Side-chain changes in a minibinder against a DUF6795 protein

A methionine in a strand of the target marked the binding site, offering a nonpolar surface among polar and charged neighbours. The target was a DUF6795 domain-containing protein from Pseudomonadota, and the binder was a 69-residue minibinder with an N-terminal loop and two helices.

Target sequence: MGVFSRLVLFSEVRGTVLKEGKSVAGAELVQKVVWSDDEDKNPTRHTKTDENGTFAFPAIESSAGLLRLIPAQPTIQQTIVIRYEGVEYMAWMHGKGSYAANTELDGRPIKLICELTRQPDYEGKHYGICRVV

Starting binder: NQGDPNDPNVLRMTPEVEKDLKRSHRAFQKEMKAKVASGEIAADSEEAYTEASREFVRQFVARAKKKQQ

Predicted structure:
């Protein structure tokens, strides 16, 4: 195991936010992980939807350099919350059990459609209002 | 409807709920490590982890909604 091994804590996410089927510009998205007791290793990222209601988050990675013994069962709690017009929506909640990229969706990229009028529920292994495209 | 503040199914990520998520997730991590160490759960069983993680999320969502009442 090398000092420069990379751990993917949250794979890249792309998506679109809709309300009643129409694109929502200017919605804020907050992406968080809960993984380490060291809060500096649990980043929070922010983005906003563009004029087409689109958003993206690059992958969140961490180095395994100081973590010479990687836990046998990774446990990374992932959330994305959408904030729009004073309302918060649970977009994505998932427990990632692997440090490999794209294991949240068994190798598929995370591409989401998030309809704000939708009731949150499970879609396979993730919970929230977003559906995988 | 997700936007109805009186809908009992609406989940809001308030600071209190976020603190509960952090605390409860750390307890969950410790539980999973112990189960792997004892052999109760295979270290690389994605099915066993997925079911445990879904149960954790279900319990968290239920608590978070109750705190909002």
């Amino acid at each position: 195991m090398g000092v420069f091994s990379r751990l993917v804590l949250f794979s890249e996410v792309r998506g679109t936010v809709l309300k009643e089927g129409k694109s929502v510009a200017g919605a804020e998205l907050v992406q968080k992980v809960v993984w380490s007791d060291d809060e500096d290793k649990n980043p929070t990222r922010h983005t906003k939807t563009d004029e087409n209601g689109t958003f993206a988050f690059p992958a969140i990675e961490s180095s395994a350099g100081l973590l010479r013994l990687i836990p046998a069962q990774p446990t990374i709690q992932q959330t994305i919350v959408i904030r729009y017009e004073g309302v918060e929506y649970m977009a994505w909640m998932h427990g990632k059990g692997s440090y490999a990229a794209n294991t949240e969706l068994d190798g598929r990229p995370i591409k989401l459609i998030c309809e704000l009028t939708r009731q949150p529920d499970y879609e396979g292994k993730h919970y929230g209002i977003c559906r995988v495209v | 409807n997700q936007g109805d503040p009186n809908d009992p199914n609406v989940l809001r990520m308030t600071p209190e709920v976020e603190k509960d998520l952090k605390r409860s997730h750390r307890a969950f991590q410790k539980e999973m490590k112990a189960k792997v160490a004892s052999g109760e759960i295979a270290a690389d069983s994605e099915e066993a982890y997925t079911e445990a993680s879904r149960e954790f999320v279900r319990q968290f969502v239920a608590r978070a909604k109750k705190k909002q009442q």

Every structure and outcome here came from computational prediction, and none from an assay. Each design was made from the current lead, initially the starting binder, and compared with it.

1. E18R and L21G changed binder helix 1, where E18 had formed a salt bridge with target K32 and L21 had rested against target Q77. The pair was predicted to be strongly deleterious, and no reliable binding arrangement emerged. Charge repulsion, lost packing or a helix loosened by glycine could each have contributed.

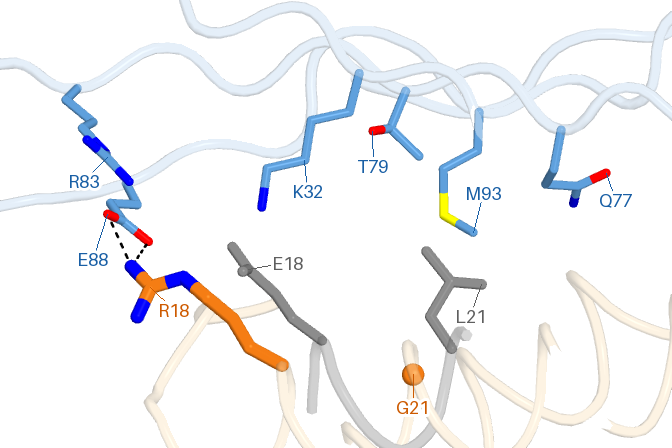
E18R and L21G near target K32 and Q77, with old side chains gray, new ones orange and target residues blue. Here and below, any dashes link polar atoms that lie close in one sampled model; the discussion ignores those that don't recur across predictions.

2. Q2M and A43F altered two binder loop residues: Q2 had grazed target T117, R118 and Q119, and A43 had grazed target A72. Affinity was expected to fall sharply. The binder could not be placed with confidence, which such faint original contacts did not explain.

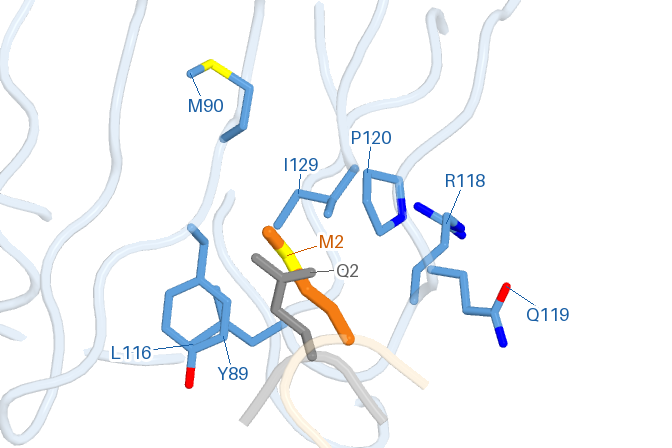
Q2M near target R118, Q119 and P120.

3. F28I replaced a helix 1 residue that had no persistent target contact. It was predicted to be deleterious. Isoleucine made no lasting contact either, while binder Y49 lost its packing against target Q73. The aromatic ring may have helped to position the binder's helices.

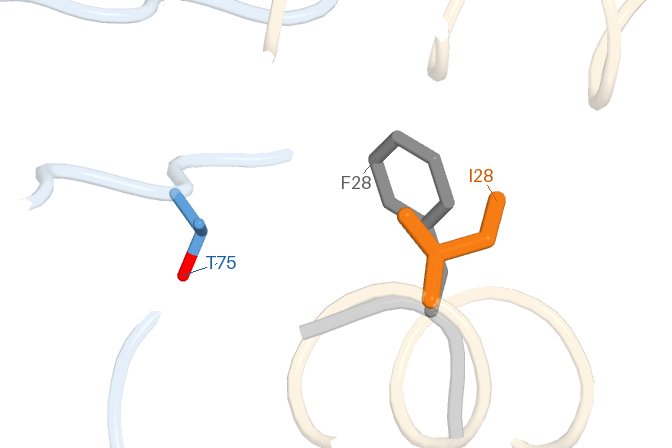
F28I beside target T75.

4. L21K and R54P changed one residue in each helix. Binder L21 had touched target Q77, and binder R54 had hydrogen-bonded to the backbone of target G124. This design was expected to reduce affinity greatly, and it gave no dependable pose. A charge at a packing position and a proline within a helix were both plausible causes.

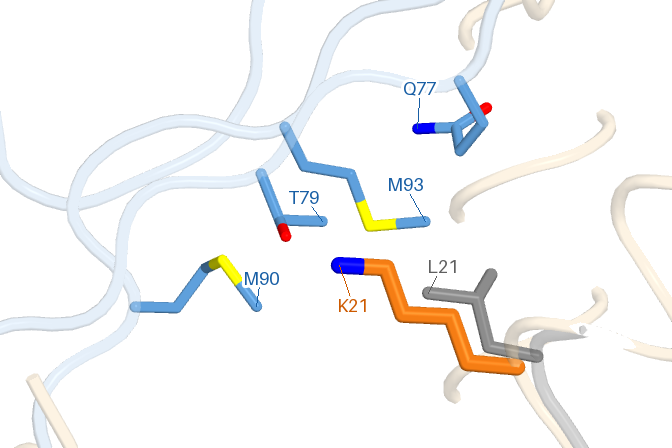
L21K, laid onto the earlier design's pose, near target Q77, M90 and M93.

5. Q2P and K33R replaced a loop glutamine that had skimmed target T117, R118 and Q119 and a helix 1 lysine without stable contacts. Predicted to be beneficial, the pair became part of the current lead. P2 packed against those same residues, while R33 only brushed target D37. Proline may have stiffened the loop in a useful shape, though neither change was tested alone.

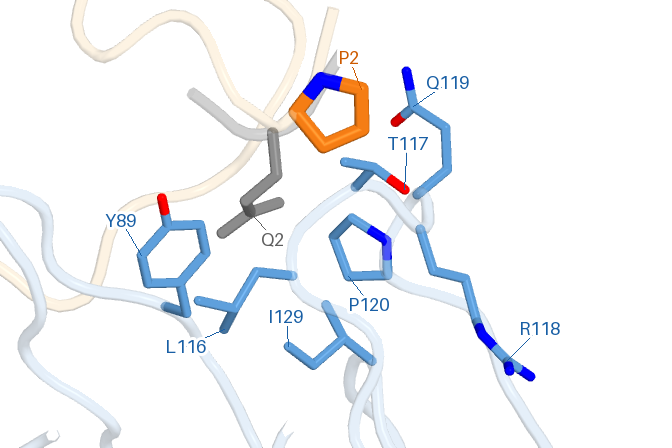
Q2P near target T117, R118 and Q119.

6. P5W and H25L came together. Binder P5, in the loop, had touched target V87; binder H25, in helix 1, had packed against target V34, T75 and Q77 and hydrogen-bonded to the backbone of the first two. The predicted effect was deleterious. W5 added contact with target Y89, but binder P2 lost some packing, and L25 could not form the hydrogen bonds. Either loss might have been responsible.

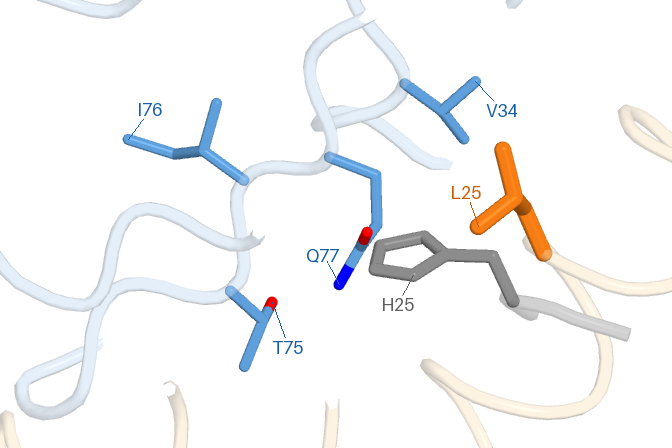
H25L near target V34, T75 and Q77.

7. M13L and E46L changed a loop residue lying against target V81 and M90 and a helix 2 residue just reaching target G97, S98 and T103. They were expected to reduce affinity. L13 kept the same partners and L46 settled against target G97, so the contacts offered no clear explanation.

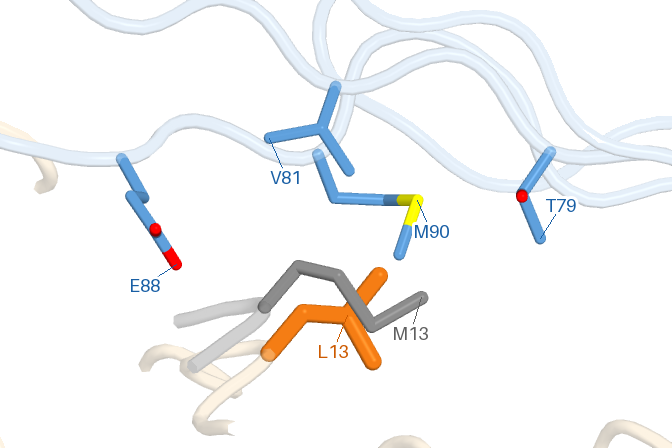
M13L near target V81 and M90.

8. Y49F removed the hydroxyl from a helix 2 ring that had lain against target Q73, T75, K96 and G97. This change was expected to enhance affinity and was carried forward. F49 retained those contacts and added target G95, suggesting that the plain ring fitted this lead's interface more closely.

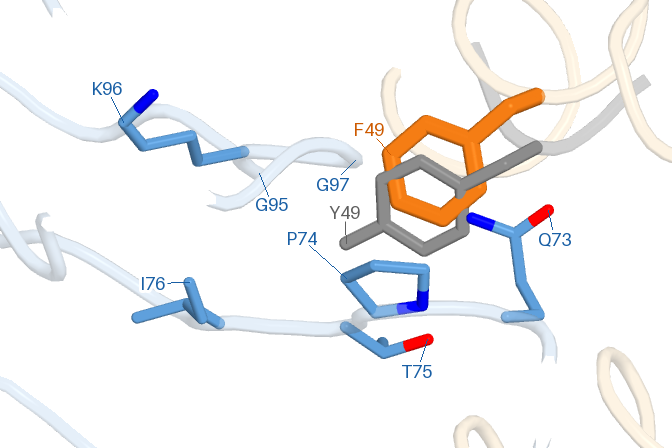
Y49F near target Q73, T75, G95 and G97.

9. R12I, in the loop, and M32I, in helix 1, replaced residues with marginal contacts: R12 with target E88, and M32 with target Q73 and T75. The pair was predicted to be neutral and was not kept. I12 packed against target E88 and I32 against target Q73, but nonpolar contact with these polar residues apparently added little.

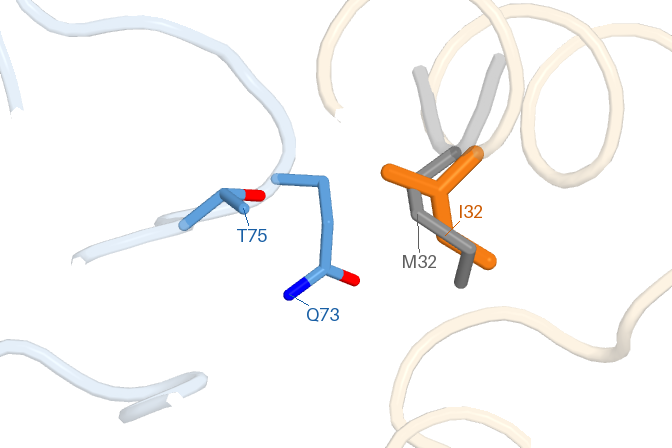
M32I near target Q73 and T75.

10. E46R and T50D rearranged charges on helix 2. Binder E46 had paired with target K125 while lying near the like-charged target D106, and binder T50 had touched that same lysine. Expected affinity was about unchanged, and the current lead stayed. R46 formed a salt bridge with target D106, and D50 with target K125. The cost of stripping water from the charges, or packing lost elsewhere, may have offset these gains.

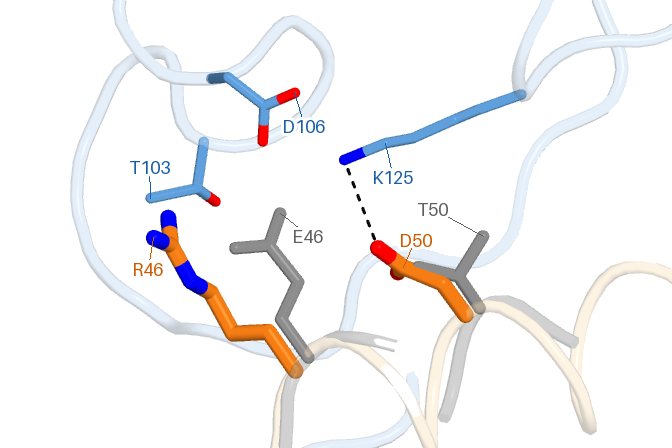
E46R and T50D near target D106 and K125.

11. V57T and K65L also changed helix 2, where V57 had packed against target M93, Y122 and Y127, and K65 had grazed target Y127. The design was predicted to be beneficial and became the current lead. T57 contacted target M93 and H94 and hydrogen-bonded to target Q77 and the G95 backbone, whereas L65 remained peripheral. Adding a hydroxyl at nearly valine's size was a plausible source of the gain, although it was not isolated.

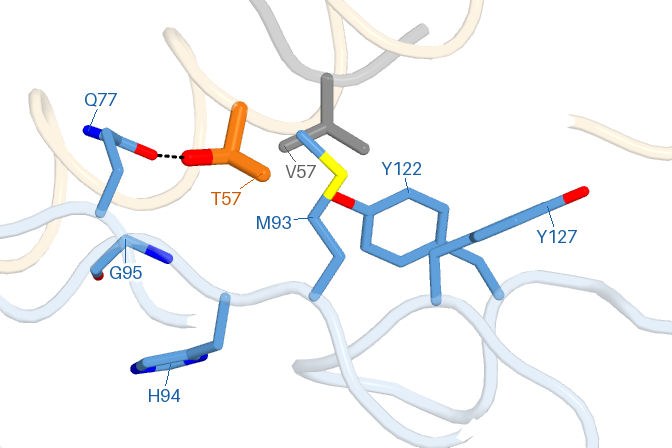
V57T near target Q77, M93, H94 and G95.

12. H25S shortened the histidine that had touched target V34, W35 and Q77 and hydrogen-bonded to the target T75 backbone. It was expected to reduce affinity. Serine lost that bond and the tryptophan contact, and the binder shifted. Together with design 6, this suggested that the position needed both reach and hydrogen bonding.

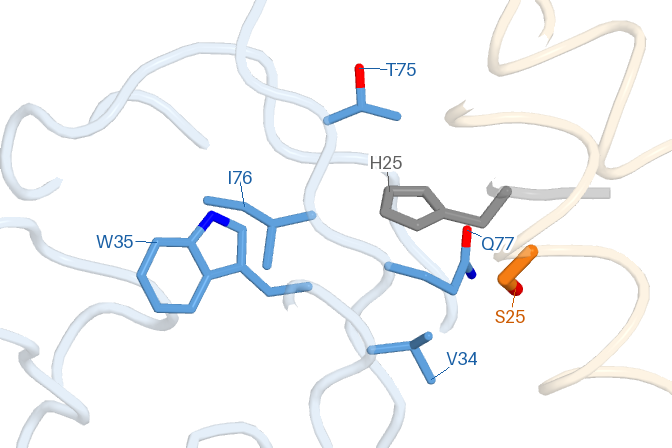
H25S near target V34, W35, T75 and Q77.

13. F49Y restored the hydroxyl to the ring lying against target Q73, P74, T75 and G97. The change was predicted to be neutral, and F49 stayed. Y49 kept those partners except T75. Phenylalanine's advantage in design 8 therefore seemed to depend on the surrounding interface.

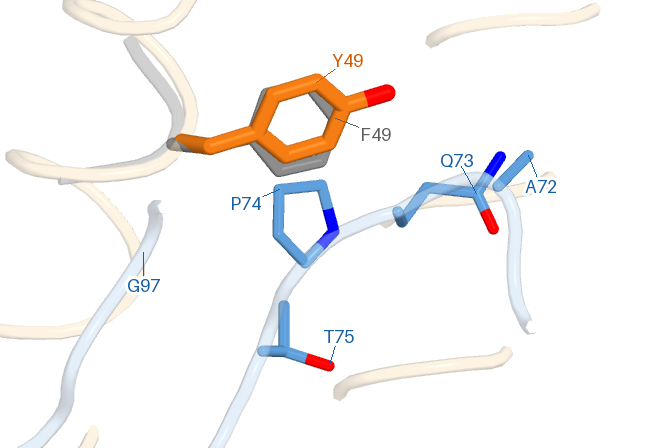
F49Y near target Q73, P74, T75 and G97.

14. F28Y added a hydroxyl to a ring that by now touched target T75. With no appreciable effect on expected affinity, it was not adopted. Y28 made the same contact. Set against design 3, this pointed to a preference for an aromatic side chain.

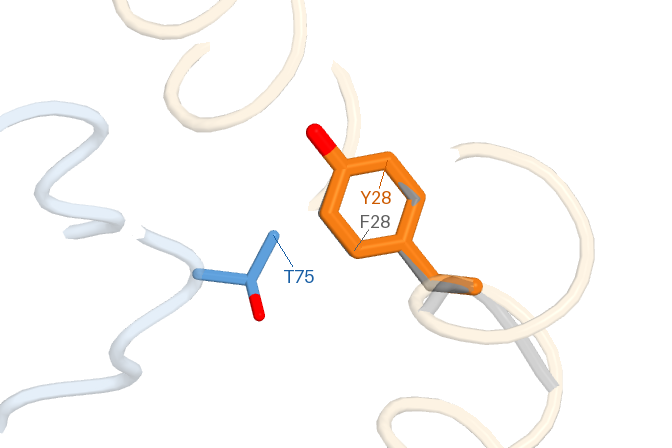
F28Y beside target T75.

15. P2A and V10I changed the binder loop, where P2 had contacted target Y89, T117, R118 and Q119, and V10 had contacted target P120. The prediction was neutral, leaving the current lead in place. A2 still reached target T117 and R118, and I10 still met target P120. Proline thus appeared dispensable, at least alongside I10.

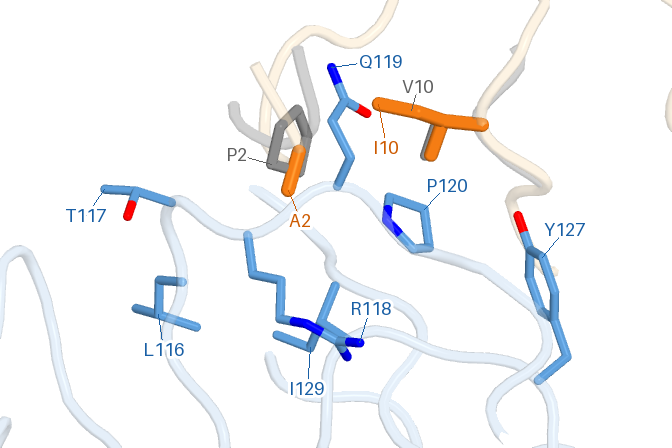
P2A and V10I near target T117, R118 and P120.

16. V36W, in helix 1, and L65M, in helix 2, replaced residues in glancing contact with target Q73 and Y127, respectively. Together they were predicted to be deleterious. W36 packed against target Q73 and M65 remained marginal, so the contacts left the decline unexplained.

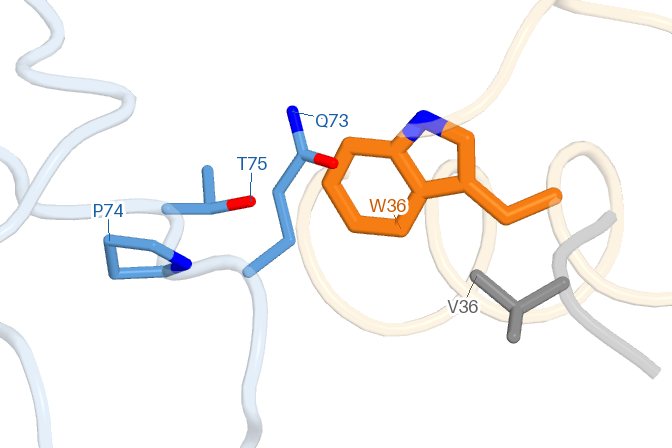
V36W near target Q73, P74 and T75.

Design 11 was the best overall, carrying Q2P, K33R, Y49F, V57T and K65L. Its interface was modelled with confidence, and its changes together were expected to enhance affinity greatly over the start.

Final binder: NPGDPNDPNVLRMTPEVEKDLKRSHRAFQKEMRAKVASGEIAADSEEAFTEASREFTRQFVARALKKQQ

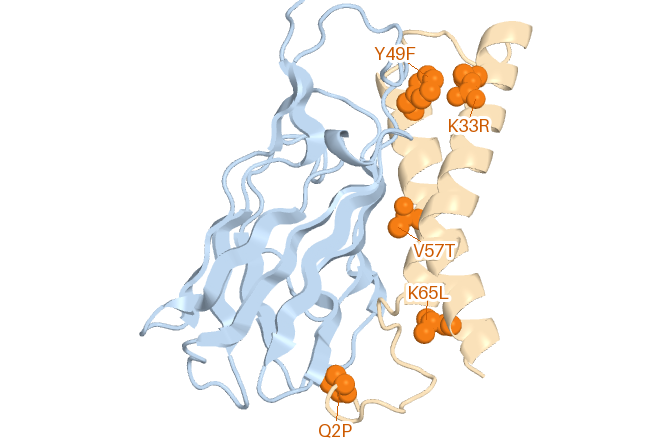
The final complex, with the target pale blue, the binder pale orange and side chains that differ from the start as orange spheres.

In helix 1, the predictions favored histidine at binder position 25, where it could pack against target V34, W35 and Q77 while bonding to the T75 backbone. They also favored an aromatic ring at position 28. The best design kept binder L21 against target Q77 and M93, and paired binder E18, K22 and R26 with the opposite charges of target K32, E39 and D37.

In helix 2, the favored arrangement had an aromatic ring at position 49 and a small hydrogen-bonding threonine at 57, with binder F60 and V61 covering target M93 and binder R54 pairing with target D106. In the loop, it had a compact residue at position 2 and methionine at 13, against target M90 and M93.

The predictions argued against shrinking binder H25 or replacing the ring at 28 with isoleucine. Less certainly, because the changes came in pairs, they disfavored glycine or lysine at 21, a positive charge at 18, proline at 54, and bulky aromatics at peripheral positions 5, 36 and 43.